# Nanobody side chains at a strand-and-loop surface

The binder covers a surface of β-strands and adjoining loops on a gamma-butyrobetaine hydroxylase-like N-terminal domain-containing protein from Burkholderiaceae. Structures and binding outcomes alike are computed predictions, untested by experiment.

Target: MKWPSEVRLDRGARVLTLRWPDGNELTIGHAQLREACPCAECRRLRLGGDVVRAAQGLTVTDLQSMGYGMQIVFSDGHARGIYPWTYLAQLA

Starting nanobody: QVQLVESGGGLVQAGGSLRLSCAASRYTFSENVVAWFRRAPGKEREFVAAINVGFGLTYYADSVKGRFTISRDHAKNTVSLQMNSLRPEDTAVYYCAIYKRSRDYITVLRPNYWGQGTRVTVSA

Numbering is sequential along each chain. Each design modifies the incumbent, the best design so far. CDR1, CDR2 and CDR3 are the nanobody's binding loops.

## 1. Asn32 to Ser and Tyr105 to Thr

These replacements lie in CDR1 and CDR3 of the starting nanobody, which has no reliable placement on the target. Set against it, the variant shows superior predicted binding and becomes the incumbent. Binder Thr105 forms a backbone hydrogen bond with target Leu9, while binder Ser32 makes no lasting contact. Threonine may favor strand pairing, but neither replacement can be credited alone.

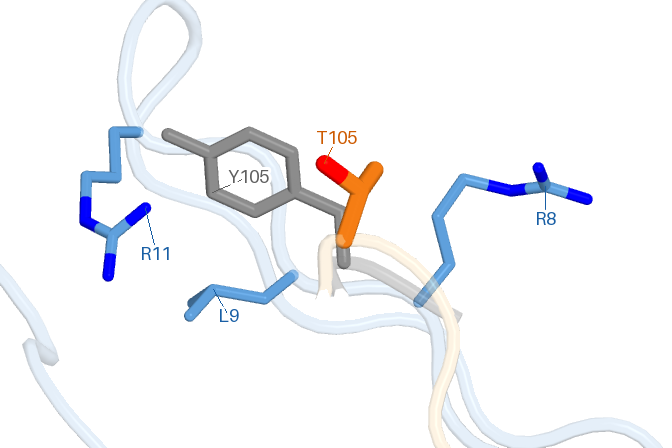
Tyr105 to Thr, with the old side chain gray, the new one orange, and target Arg8, Leu9 and Arg11 blue. In every panel, a dashed line is a polar contact in that particular model; the text counts only contacts that most of the models share.

## 2. Tyr99 to Trp and Arg101 to Ser

In CDR3, Tyr99 rests against target Ser65 and Gly67, Arg101 forms a salt bridge with target Asp62, and both hydrogen-bond to target Gln64. The replacements reduce predicted affinity. No dependable complex emerges, possibly because of added bulk, lost charge pairing, or both.

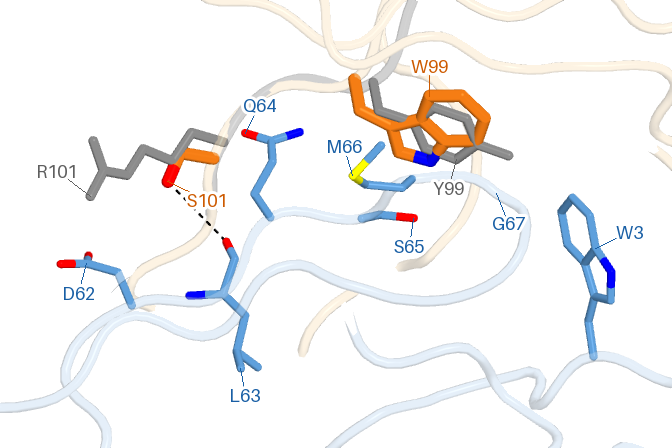
Tyr99 to Trp and Arg101 to Ser, with target Trp3 and Asp62 through Gly67.

## 3. Ala50 to Met and Ser102 to Asn

Ala50 in CDR2 touches target Met66, and Ser102 in CDR3 pairs backbones with target Leu63. Together, the replacements badly hurt modelled binding, leaving the binder's position uncertain. Methionine may crowd the interface, or asparagine may disturb the loop.

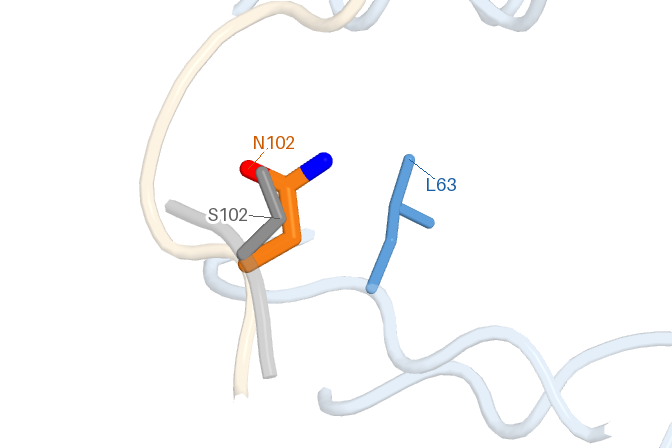
Ser102 to Asn, with target Leu63.

## 4. Phe55 to Leu

Phe55 in CDR2 lies against target Gln71 and Ala79. Compared with the incumbent, the leucine variant is predicted to bind better and is carried forward. Leucine only grazes the same residues, so the contacts do not explain the gain.

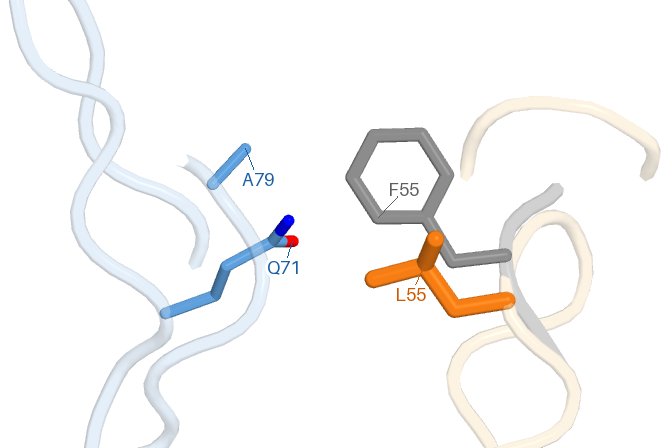
Phe55 to Leu, with target Gln71 and Ala79.

## 5. Val33 to Tyr

Val33 in CDR1 sits against target Gln64 and Met66. The replacement sharply reduces predicted affinity. The variant cannot be placed reliably, suggesting too little room for an aromatic ring.

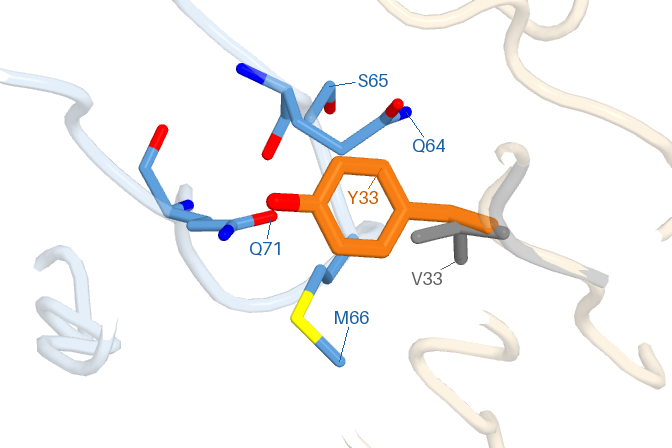
Val33 to Tyr, overlaid on the earlier design's pose, with target Gln64, Ser65, Met66 and Gln71.

## 6. Tyr99 to Trp

Binder Tyr99, now replaced alone, covers target Ser65, Met66 and Gly67, and its backbone bonds to target Gln64. Tryptophan severely hurts predicted binding. No convincing complex forms even with binder Arg101 retained, so the larger ring probably fits this stretch poorly.

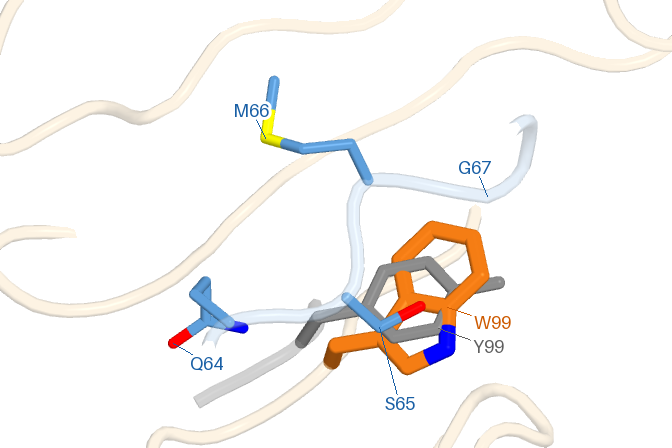
Tyr99 to Trp, with target Gln64 through Gly67.

## 7. Tyr99 to Leu

The same tyrosine, lying along target Gln64 through Gly67, gives way to a smaller, branched side chain. Against the incumbent, predicted binding is far inferior. Placement is again unreliable, suggesting that this surface needs tyrosine's particular shape or hydroxyl beyond simple hydrophobicity.

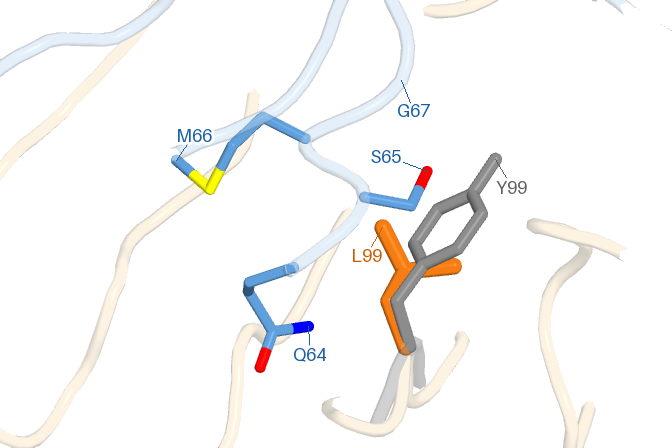
Tyr99 to Leu, with target Gln64 through Gly67.

## 8. Val33 to Ser

Binder Val33 offers target Gln64 and Met66 only a nonpolar side chain. Serine greatly enhances predicted affinity, and this design becomes the incumbent. Ser33 still touches target Met66 and adds hydrogen bonds to target Gln64 and the backbone of target Ser65. A small hydroxyl-bearing residue likely satisfies these polar groups in a space too tight for tyrosine.

Nearby, the backbone bond to target Gln64 passes from binder Tyr99 to binder Ser32, and binder Ala50 and Asn52 gain contact with target Met66 and Ile82, respectively.

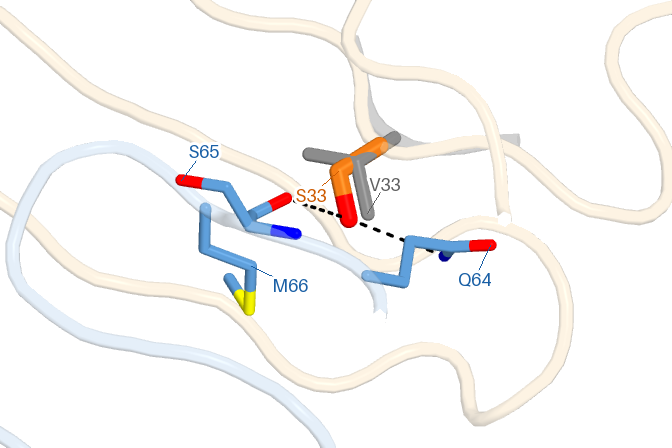
Val33 to Ser, with target Gln64, Ser65 and Met66.

## 9. Leu109 to Trp

Leu109 in CDR3 nestles among target Pro4, Ser5, Glu6, Val7 and Trp85, pairing backbones with that serine. The replacement hurts modelled binding. The new ring lies against target Trp3 instead, probably because it is too large for leucine's niche.

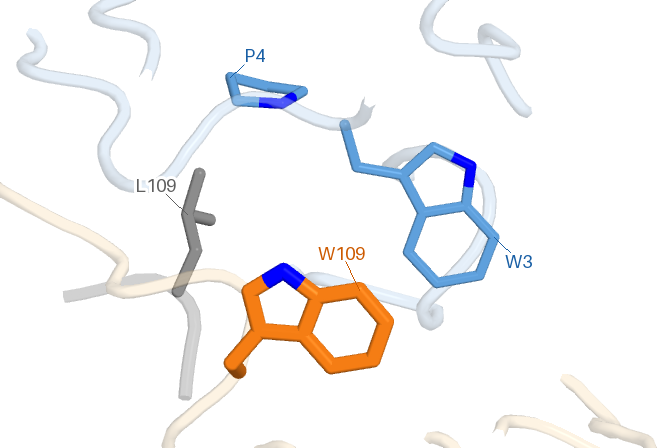
Leu109 to Trp, with the old binder overlaid on the new pose, beside target Trp3 and Pro4.

## 10. Asn52 to Asp

Asn52 in CDR2 touches target Met66 and Ile82 and hydrogen-bonds to target Gln71. The variant is inferior to the incumbent in computed binding. Aspartate bonds to target Gln64 instead and touches target Met66 and Gln71. Its charge may be costly beside nonpolar residues, and it lacks asparagine's hydrogen-bond donor.

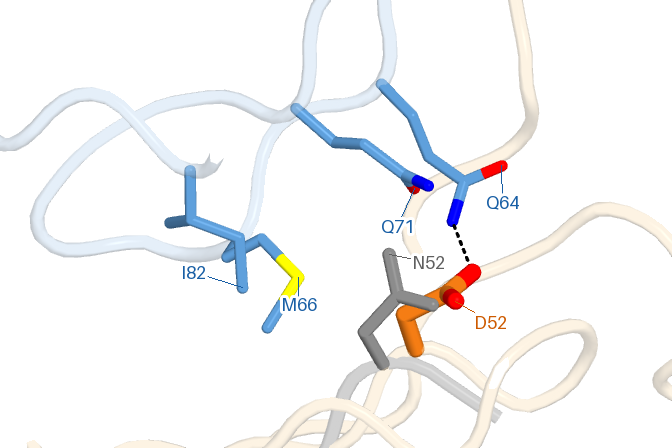
Asn52 to Asp, with target Gln64, Met66, Gln71 and Ile82.

## 11. Leu55 to Tyr

In the incumbent, binder Leu55 now contacts target Gln71, Arg80 and Ile82. Tyrosine greatly reduces expected affinity. It meets target Gln71 and Ala79, as phenylalanine does, suggesting that aromatic rings fit poorly toward target Ile82.

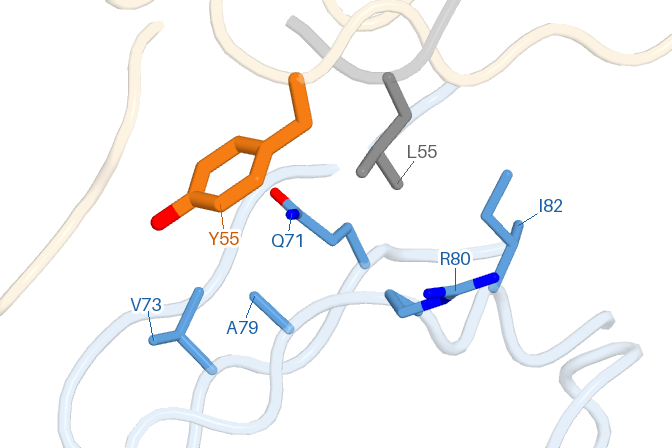
Leu55 to Tyr, with target Gln71, Ala79, Arg80 and Ile82.

## 12. Leu55 to Asn and Asp104 to Thr

Binder Leu55 rests on target Gln71, Arg80 and Ile82, while Asp104 in CDR3 only brushes target Leu9. This pair of replacements badly hurts predicted binding. Binder Thr104 gains a backbone bond with target Leu9, but binder Asn55 keeps only faint contact with target Gln71. Lost nonpolar packing is a plausible cause, although neither replacement is tested alone.

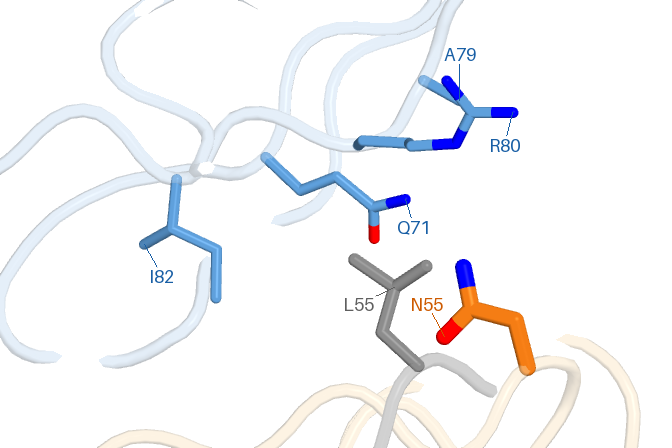
Leu55 to Asn, with target Gln71, Ala79, Arg80 and Ile82.

## 13. Leu109 to Lys

Binder Leu109 occupies the niche lined by target Pro4, Val7 and Trp85. Set against the incumbent, the lysine variant has far inferior predicted binding. Lysine leaves the niche and scarcely reaches target Trp3, and the backbone bond to target Ser5 disappears. A charged tip probably suits this largely nonpolar site poorly.

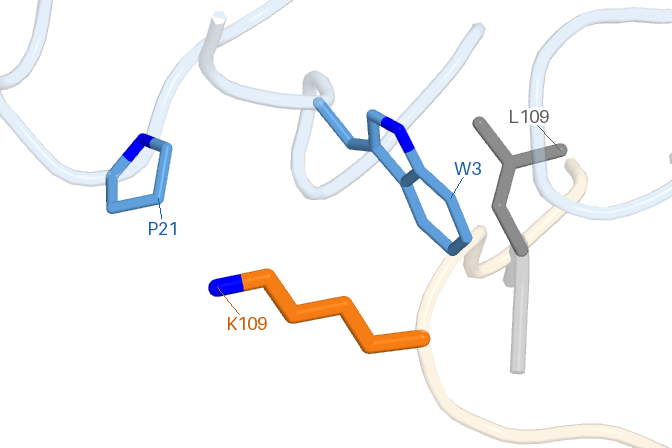
Leu109 to Lys, with the old binder overlaid on the new pose, beside target Trp3 and Pro21.

## 14. Ser33 to Thr and Thr107 to Lys

Binder Ser33 bonds to target Gln64 and Ser65, and Thr107 in CDR3 pairs backbones with target Val7. The replacements are roughly neutral for predicted affinity, so the incumbent stays. Binder Thr33 keeps its hold on target Gln64 and Met66 but loses the bond to target Ser65. Binder Lys107 trades backbone pairing for a salt bridge with target Glu6. Gains and losses may cancel.

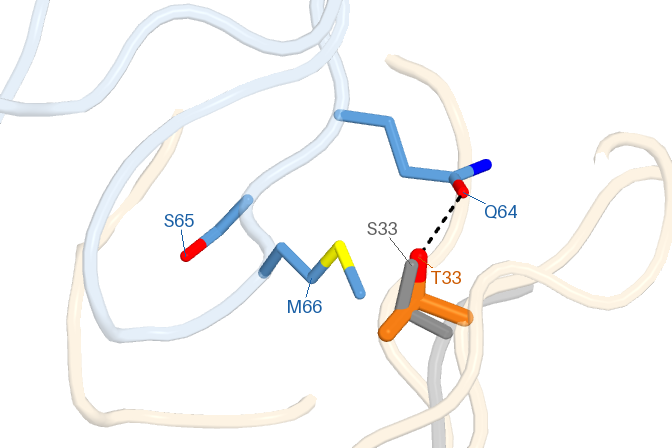
Ser33 to Thr, with target Gln64, Ser65 and Met66.

## 15. Thr105 to Tyr and Thr107 to Pro

These binder threonines pair backbones with target Leu9 and Val7, respectively. Replacing both severely hurts modelled binding. Binder Tyr105 bonds to target Glu6 and touches target Arg8, while binder Pro107 skims target Ser5. The backbone bonds shift to binder Asp104 and Ile106. Proline lacks an amide hydrogen and may force this slip, though tyrosine could contribute.

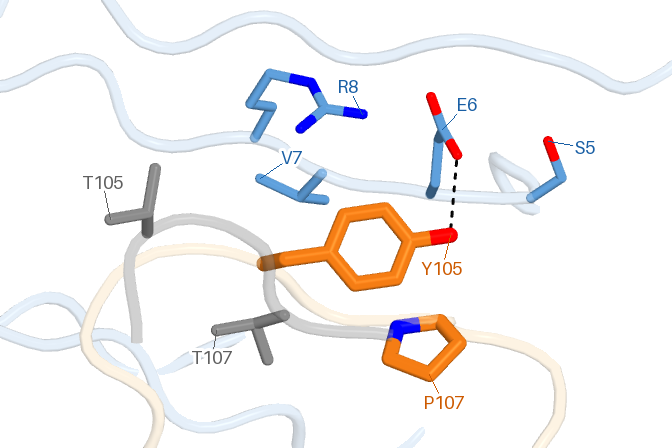
Thr105 to Tyr and Thr107 to Pro, with the old binder overlaid on the new pose, beside target Ser5 through Arg8.

## 16. Ile106 to Ala

Ile106 in CDR3 makes only light contact with target Glu6, Val7 and Arg8. The replacement reduces predicted affinity. Alanine has no persistent contact, and binder Thr105 gains a bond to the backbone of target Val7. Isoleucine's β-branched side chain may help keep this segment extended and aligned.

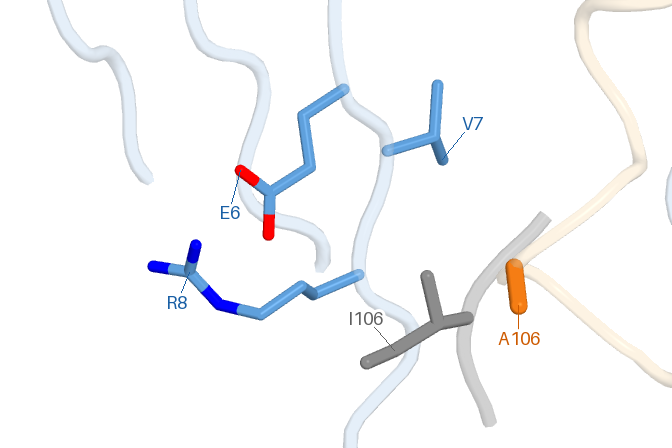
Ile106 to Ala, with target Glu6, Val7 and Arg8.

## What the predictions favor

Design 8 is the best overall, combining Asn32 to Ser, Val33 to Ser, Phe55 to Leu and Tyr105 to Thr. Its interface is confidently modelled, and its predicted binding far exceeds that of the start.

Final nanobody: QVQLVESGGGLVQAGGSLRLSCAASRYTFSESSVAWFRRAPGKEREFVAAINVGLGLTYYADSVKGRFTISRDHAKNTVSLQMNSLRPEDTAVYYCAIYKRSRDTITVLRPNYWGQGTRVTVSA

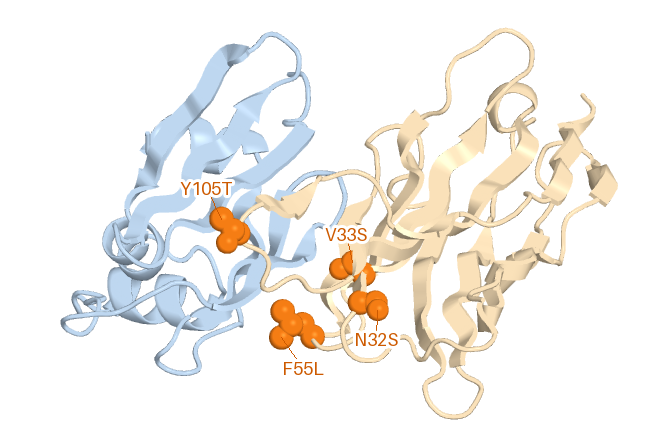
The final complex, with the target pale blue, the binder pale orange, and side chains that differ from the start as orange spheres.

The predictions favor an extended CDR3 that pairs with the target strand from Ser5 to Leu9, with β-branched residues at binder positions 105 to 107 and leucine at 109. Along target Asp62 through Gly67, they favor a small hydroxyl side chain at binder position 33 and tyrosine at 99, supported by binder Arg101 and Arg103 beside target Asp62. Near target Gln71 and Ile82, they favor a neutral amide at binder position 52 and an aliphatic side chain at 55.

They disfavor aromatic rings at binder positions 33 and 55, tryptophan or leucine at 99, negative charge at 52, and extra bulk or positive charge at 109. Replacements that shift the CDR3 backbone pairing also tend to weaken predicted binding, even when they create new contacts.